# Tuning a minibinder against nucleoside diphosphate kinase

Target, nucleoside diphosphate kinase from *Rhodopirellula baltica*: MQRTLVLLKPDCVQRRLIGDVLSRFEAKGLHIVAMKLLQVTPELSKQHYAEHVEKPFYPSLEEFITSAPVVAIALEGLEVIRVVRDMLGATNGLQAAPGTLRGDYSSSRQMNLVHASDSEESAQRELDLYFNADEFCDYSLVLTPFMRADDE

Starting binder, 84 residues: SMNLNPEELEAFLEQFAEMVEDLKAFLAKHLSPEAAENLSVHLDRLVANAEAGPEESMNRFYDVEFILMEDKGDAEDFAAELGQ

Structure prediction before any mutation:
Amino acid sequence: MQRTLVLLKPDCVQRRLIGDVLSRFEAKGLHIVAMKLLQVTPELSKQHYAEHVEKPFYPSLEEFITSAPVVAIALEGLEVIRVVRDMLGATNGLQAAPGTLRGDYSSSRQMNLVHASDSEESAQRELDLYFNADEFCDYSLVLTPFMRADDE
Amino acid sequence: SMNLNPEELEAFLEQFAEMVEDLKAFLAKHLSPEAAENLSVHLDRLVANAEAGPEESMNRFYDVEFILMEDKGDAEDFAAELGQ
């Protein structure tokens, strides 16, 4: 079963959209296996964005991502990396389709509310950055028979 | 606003071309060959247009950087749209 990281970024938290976003993921039938509110430090920001730390935009990015707490979420599900990215919509919130999280809630090119891992490799690296192994909850959803076929 | 005298503009154009070549190297490492090529053509157009519009070219360069930072799959989708 695939896992991905989602971050509700400082704009999502400050706009008080945490509940609305979580509701979308639960209604989709995705399994929450870890979740916490945390303050991103400059060190964590440099690890997450390691490929970009020397770029001219990086100081503004670090200032933004450390400006308020974020919510880190580990989601589990079939093809969950692609499914979550489709639910978020386009990175540019002005171009994100209605029905997607960014299309419904973002009115900005850059204040796009949420981050999600873009590959299996990124998902594993990012989950390891944000969560210790003991923060994952291994439990079953009783409604799984209504969400997936027996052979899924 | 970017307001450059001729010497500053020449220095900017040389630096911007170097920034574009660095970004192309990143694209080749992290995206599919087709997406990297489509975005590279787009970036080359920004360099060609930069003398007439240095601020606009820089802004369009940062739009690409932002997408790549956020989601490489969205960068693939954006590149596919450029190639149609």

One side of the target site is a largely aromatic patch of Y49, H52, P56, F57, Y58 and L61, edged by E51 and K55. The other is polar, with positively charged K9, R85 and R102 alongside T91, Q110, N112, H115 and D118. The binder meets this surface mainly through helix 3, helped by helices 1 and 4.

Every structure here is computed, and every effect comes from comparing predicted interfaces, with nothing measured. Mutations are always in the binder, and each round builds on the running best, initially the starting design.

## Round 1: E70Q, K72H

Binder E70, on helix 3, forms salt bridges with target K9 and R102, as does K72, on helix 4, with target E51. With both mutations, the binder likely ranks below the running best. The variant cannot be placed reliably, but the lost charge pairs are a plausible cause.

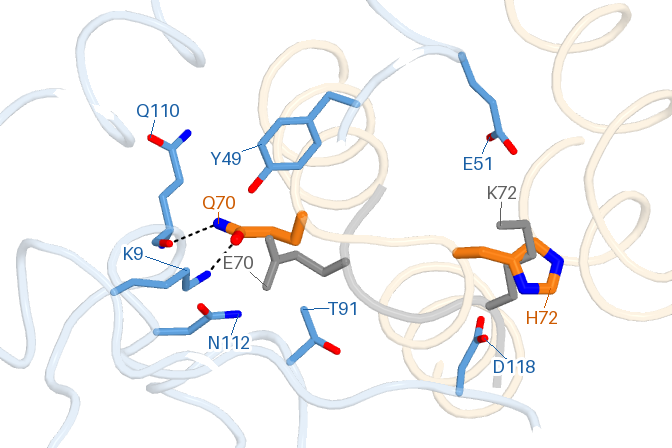
E70Q and K72H, old side chains gray and new ones orange, with target residues including K9, E51 and D118 in blue. Only one of the repeated predictions is pictured each time, with dashes for its possible hydrogen bonds; the description keeps to bonds found in a majority of the models.

## Round 2: F66Y, D74N

Binder F66, on helix 3, rests against target T91 and Q110, while D74, on helix 4, pairs with target R85 and hydrogen-bonds to T91. The predicted outcome is a loss of binding. The new contacts are uncertain, and either the added hydroxyl or the removed charge could be responsible.

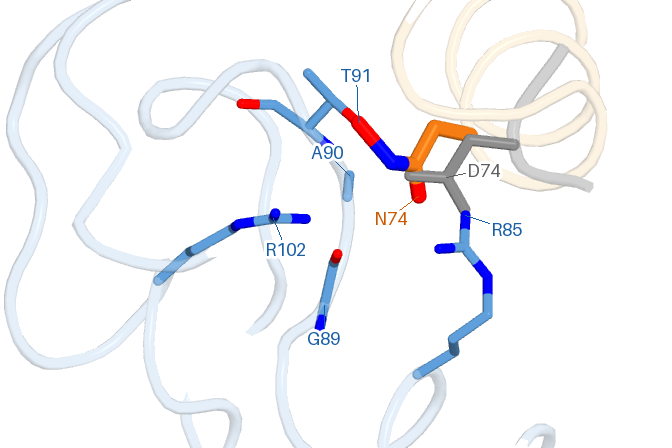
D74N near target R85, T91 and R102.

## Round 3: M19F, F66Q, M69Y, E70L

Binder M19, on helix 1, grazes target P56. On helix 3, M69 nestles into the aromatic patch, while F66 and E70 face the polar side. As a result of these mutations, much predicted affinity is lost. No dependable arrangement emerges, though leucine cannot replace E70's salt bridges and tyrosine may crowd the patch.

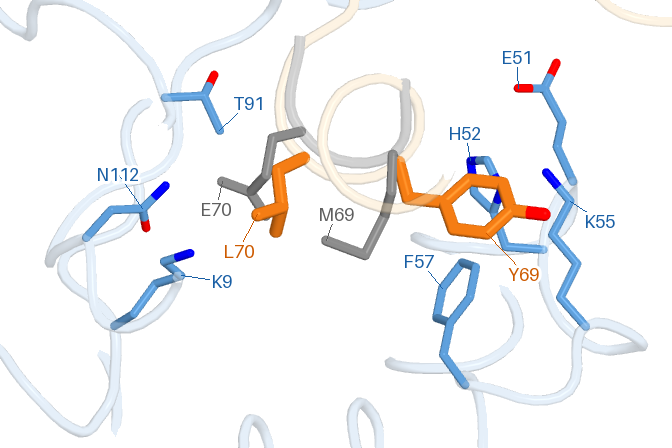
E70L and M69Y overlaid on the earlier pose, near target K9, H52 and F57.

## Round 4: D71E, D74L

The binder's loop residue D71 and nearby D74 both pair with target R85. With these mutations, the binder likely falls below the running best. Its placement is unclear, but leucine offers neither charge nor side-chain hydrogen bonds, which may explain the decline.

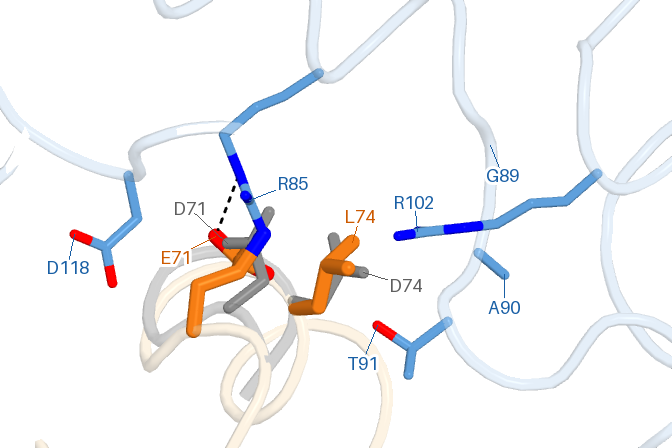
D74L and D71E near target R85, T91 and D118.

## Round 5: E65R, E70M

Binder E65, on helix 3, pairs with target K55 and touches F57, while E70 pairs with target K9 and R102. The computed outcome is weaker binding. The geometry is unresolved, but removing two acids and adding an arginine probably suits these positive neighbours poorly.

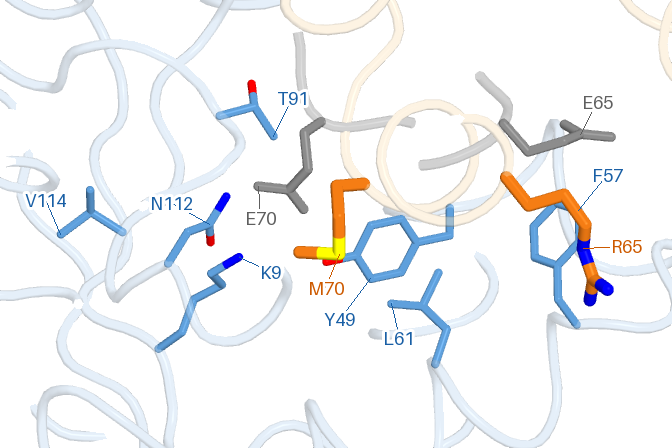
E70M and E65R near target K9, F57 and N112.

## Round 6: F26R, H30N, F66N, D71Y

On binder helix 1, F26 lies against target E51 and H52, and H30 brushes target E51. F66 meets target T91 and Q110, and D71 pairs with target R85. Predicted affinity drops sharply. No reliable pose results; losing two aromatic contacts and a salt bridge together may be too much.

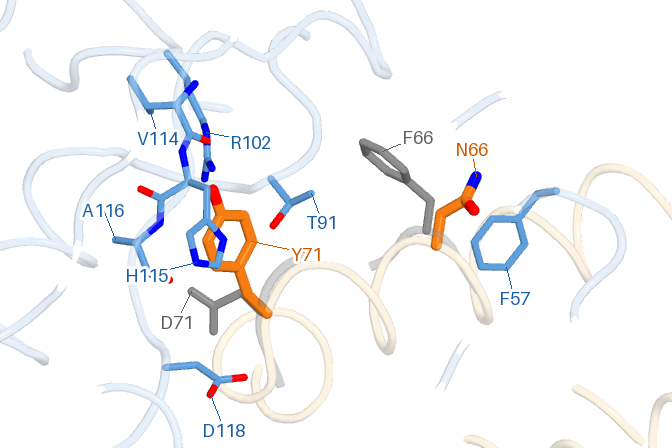
D71Y and F66N overlaid on the earlier pose, near target F57, T91 and D118.

## Round 7: F66K, I67K, L68I, K72A

Binder F66 touches target T91, I67 only skims it, L68 has no lasting contact, and K72 pairs with target E51. With these mutations, the binder likely ranks far below the running best. Its contacts are uncertain, but the new lysines may be repelled by the site's positive side.

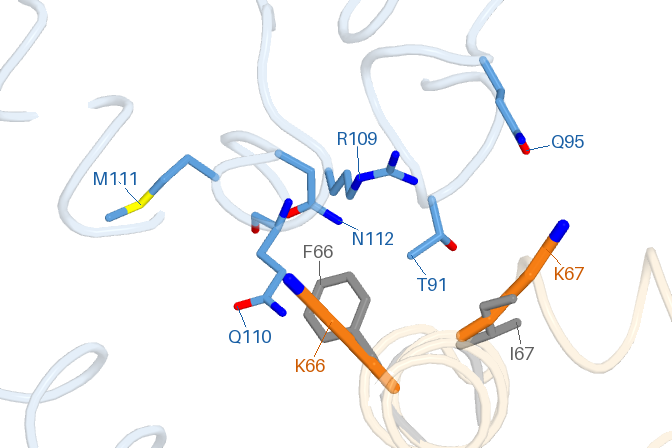
F66K and I67K overlaid on the earlier pose, near target T91, R109 and Q110.

## Round 8: E65Y, D74N

Binder E65 and D74 pair with target K55 and R85, respectively. The expected outcome is a large loss of binding, with no trustworthy pose. D74N now appears in two losing variants, which casts suspicion on it, although neither tests it alone.

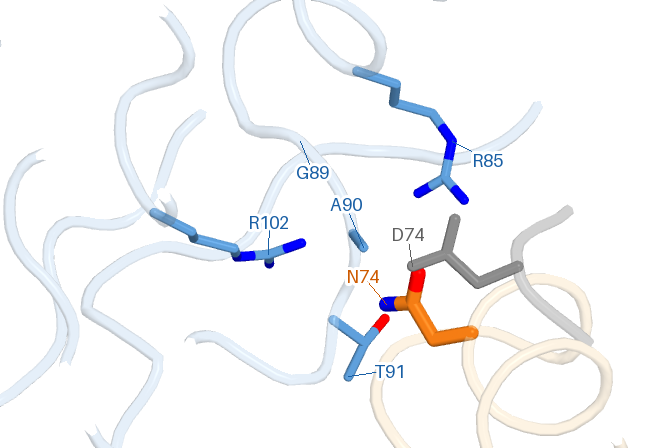
D74N beside target R85, A90 and T91.

## Round 9: M19R, F66N, E70Q, K72I

Binder M19 grazes target P56, F66 meets target T91 and Q110, and E70 and K72 supply salt bridges. As a result of these mutations, modelled affinity falls steeply. The binder's position is unsettled, but it gives up the same charges as in round 1, which probably contributes.

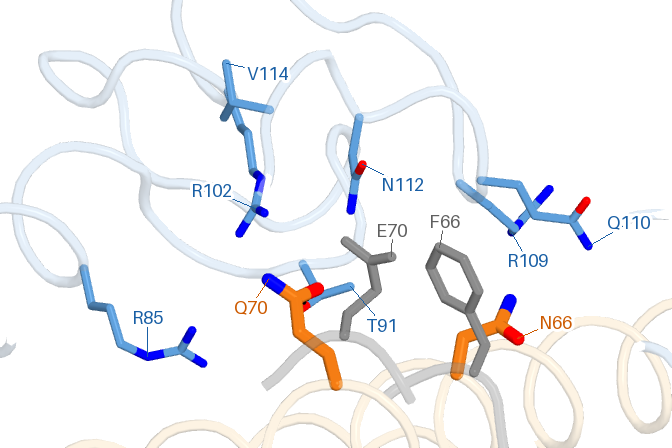
E70Q and F66N near target T91, R102 and Q110.

## Round 10: M19W, E65Q

Binder M19 scarcely reaches target P56, while E65 lies against target K55 and F57, forming a salt bridge with the lysine. With these mutations, the binder likely ranks above the running best, and both are carried forward.

W19 now presses against target P56, and Q65 keeps the packing without the salt bridge. Binder F66 also reaches target N112, while D74 loses its bridge to target R85. Tryptophan's broad ring suits a proline surface and may explain the gain, though neither mutation is isolated.

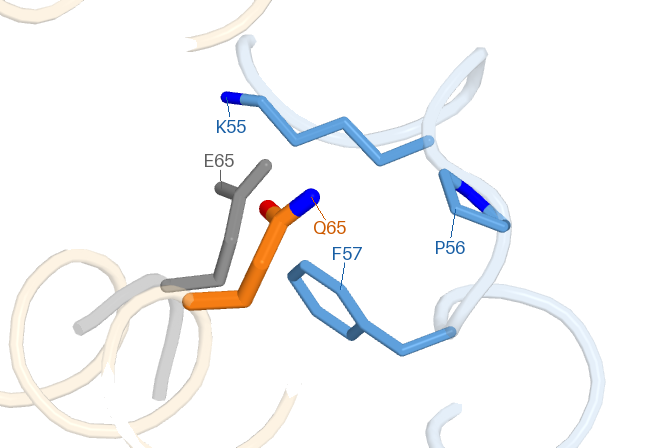
E65Q beside target K55, P56 and F57.

## Round 11: L23F, M69E

Binder L23, on helix 1, lightly touches target K55, and M69 sits among target Y49, H52, F57 and L61. The predicted outcome is a large loss of binding. No pose is dependable, but burying a charge in this mostly nonpolar pocket is probably costly.

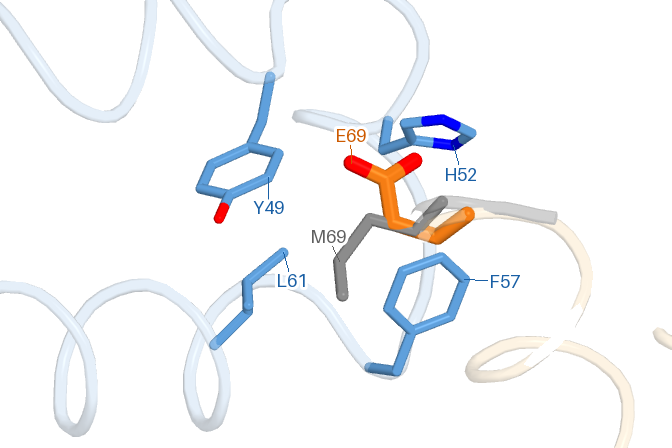
M69E among target Y49, H52, F57 and L61.

## Round 12: F66L, M69A

Binder F66 contacts target T91, Q110 and N112, while M69 occupies the aromatic pocket. As a result of these mutations, much predicted affinity is gained, and this variant becomes the running best.

L66 touches target F57 and Q110, and A69 keeps the pocket contacts except target L61. Binder L23 settles against target K55 and I67 against target T91, while E70 gains a hydrogen bond to target H115. Smaller side chains may let helix 3 seat differently, benefiting their neighbours.

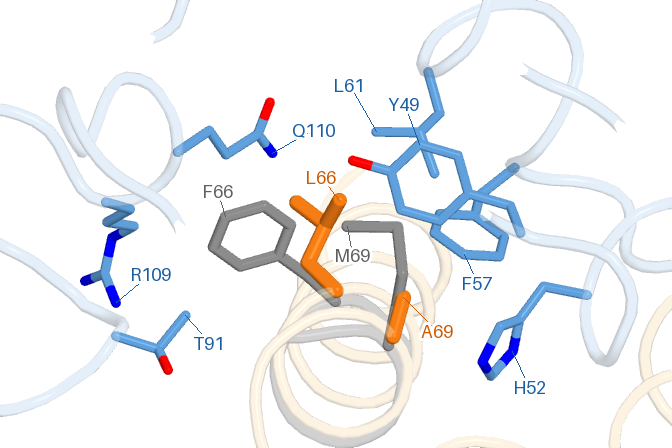
M69A and F66L near target H52, F57 and Q110.

## Round 13: R60Y, E70Y

On binder helix 3, R60 sits near the like-charged target R109, while E70 engages target K9, R102 and H115. With these mutations, the binder likely ranks far below the running best. Its placement is uncertain, but losing E70's network plausibly outweighs any relief from repulsion.

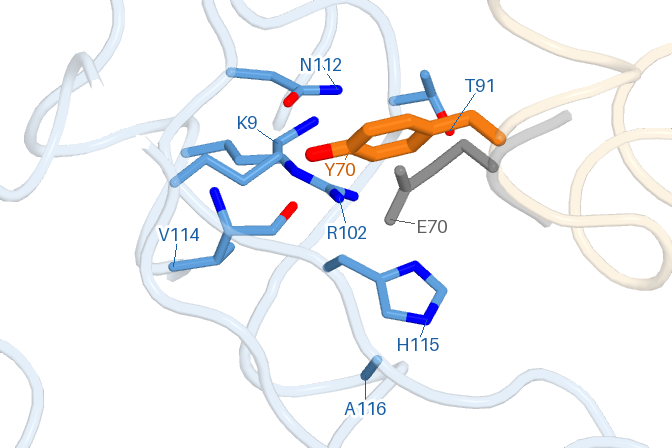
E70Y overlaid on the earlier pose, near target K9, R102 and H115.

## Round 14: Q65E, A69M

Binder Q65 touches target F57, and A69 touches target Y49, H52 and F57. The computed outcome of restoring both starting residues is a large loss of binding.

E65 regains its bridge to target K55, and M69 reaches target L61 again. Contacts also appear on the polar side, but binder L23 lets go of target K55, and F26 of target E51 and H52. The loosening of helix 1 may outweigh those gains.

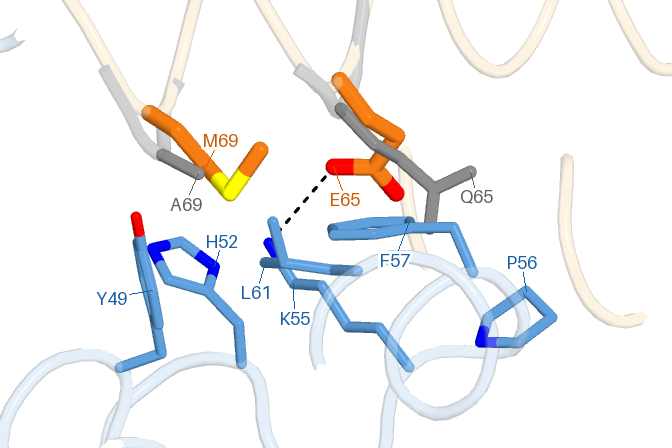
A69M and Q65E near target H52, K55, F57 and L61.

## Round 15: L23E, F26Y, L66F, A69M

Binder L23 rests on target K55, and F26 on target E51, H52 and K55. L66 meets target F57 and Q110, and A69 faces the pocket. As a result of these mutations, predicted affinity is gained, and all four are carried forward.

E23 forms a salt bridge with target K55, and Y26 hydrogen-bonds to target E51. F66 spans target F57, T91 and Q110, and M69 extends to target Y58 and L61. Binder M58 now meets target P56, and Q65 hydrogen-bonds to the backbone of target F57.

Only L23E and F26Y separate this variant from the lower-ranked round 10 design. That pair therefore appears helpful, perhaps by anchoring helix 1 to the patch's charged edge.

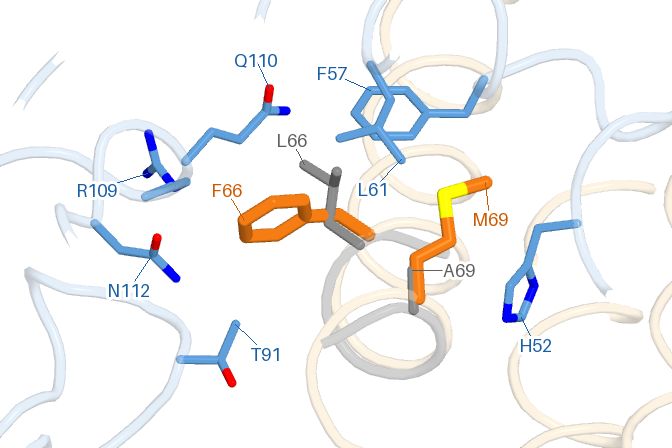
A69M and L66F near target F57, L61, T91 and Q110.

## Round 16: D63A, M69V

Binder D63, on helix 3, brushes target R109 and Q110, while M69 contacts target H52, K55, F57, Y58 and L61. With these mutations, the binder likely ranks below the running best.

A63 makes no lasting contact, and V69 touches only target Y49, H52 and L61. Binder E70 trades its hydrogen bond from target H115 to N112, and M58 leaves target P56. Short, branched valine may fit poorly, though round 12 shows that small size can be tolerated.

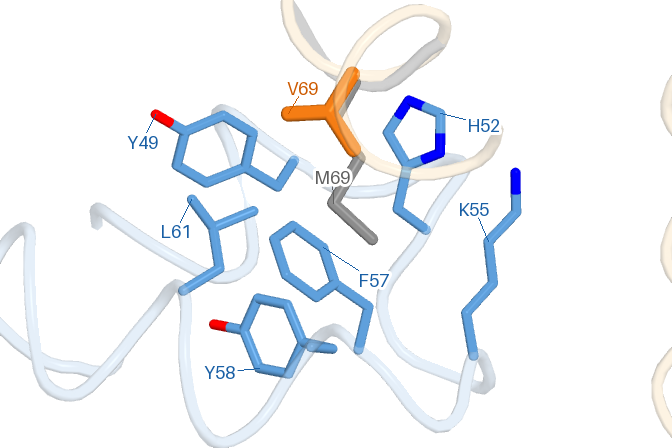
M69V among target Y49, H52, F57 and L61.

## Round 17: Y26T, Q65T, I67Q, K72N

Binder Y26 and K72 both engage target E51, Q65 lies along target K55, P56 and F57, and I67 skims target T91. The expected outcome is a large loss of binding. The new contacts are unknown, but shorter side chains at 26, 65 and 72 may fail to reach their partners.

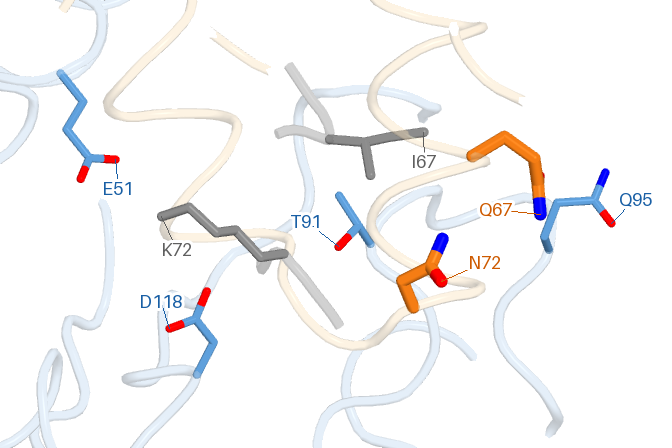
K72N and I67Q overlaid on the earlier pose, near target E51, T91 and D118.

## Round 18: M2E, N59E

Neither binder M2, in a loop, nor N59, on helix 3, touches the target consistently. As a result of these mutations, predicted affinity is lost. The glutamates make no lasting contact either, yet binder Q65 loses target P56 and its hydrogen bond to F57, and binder F66 leaves target F57. Direct contacts do not explain these shifts.

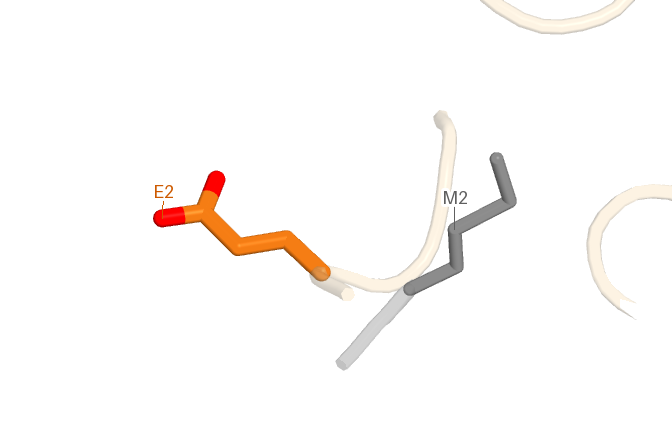
M2E, with no target residue close enough to draw.

## Round 19: W19Y, N38Y, G53D, D63N

Binder W19 lies against target P56, and D63 grazes target R109 and Q110. N38, on helix 2, and G53, in a loop, have no stable target partners. With these mutations, the binder likely ranks far below the running best.

Of the new residues, only Y19 holds a contact, still with target P56. Binder D71 gains packing against target R85, but M58 and Q65 withdraw from target P56, and Q65 from target K55 too. Thinner packing around the proline may matter, though no single mutation can be blamed.

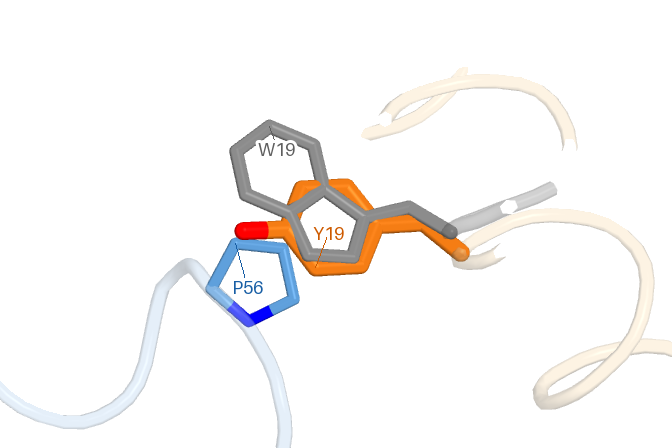
W19Y beside target P56.

## The overall best design

The round 15 design ranks highest and is predicted to bind far better than the start, from which it differs by M19W, L23E, F26Y and E65Q.

Its sequence: SMNLNPEELEAFLEQFAEWVEDEKAYLAKHLSPEAAENLSVHLDRLVANAEAGPEESMNRFYDVQFILMEDKGDAEDFAAELGQ

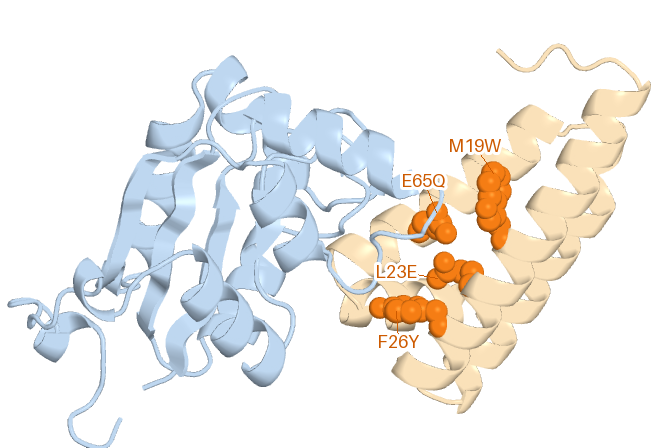
The final complex, target pale blue and binder pale orange, with side chains that differ from the start as orange spheres.

## What this target wants from a binder

On the polar side, the predictions favor keeping the binder's acids: E70 for target K9, R102 and H115, D71 for target R85, and D74 for target R85 and T91. Binder K72 supplies the opposite charge for target E51. Every variant that alters one of these ranks lower, although each also carries other mutations.

Around the aromatic patch, they favor a broad ring at binder position 19 against target P56, an acid at 23 for target K55, tyrosine at 26 for target E51 and H52, and glutamine at 65 along target F57. Positions 66 and 69 do best with nonpolar side chains whose size depends on context: leucine with alanine ranks well, as does phenylalanine with methionine alongside E23 and Y26.

The predictions argue against an acid at 69, polar replacements at 66, and extra positive charge facing the target's lysines and arginines. They also favor judging the interface as a whole, since a new salt bridge can come with lost packing elsewhere, and even mutations without target contacts can weaken predicted binding.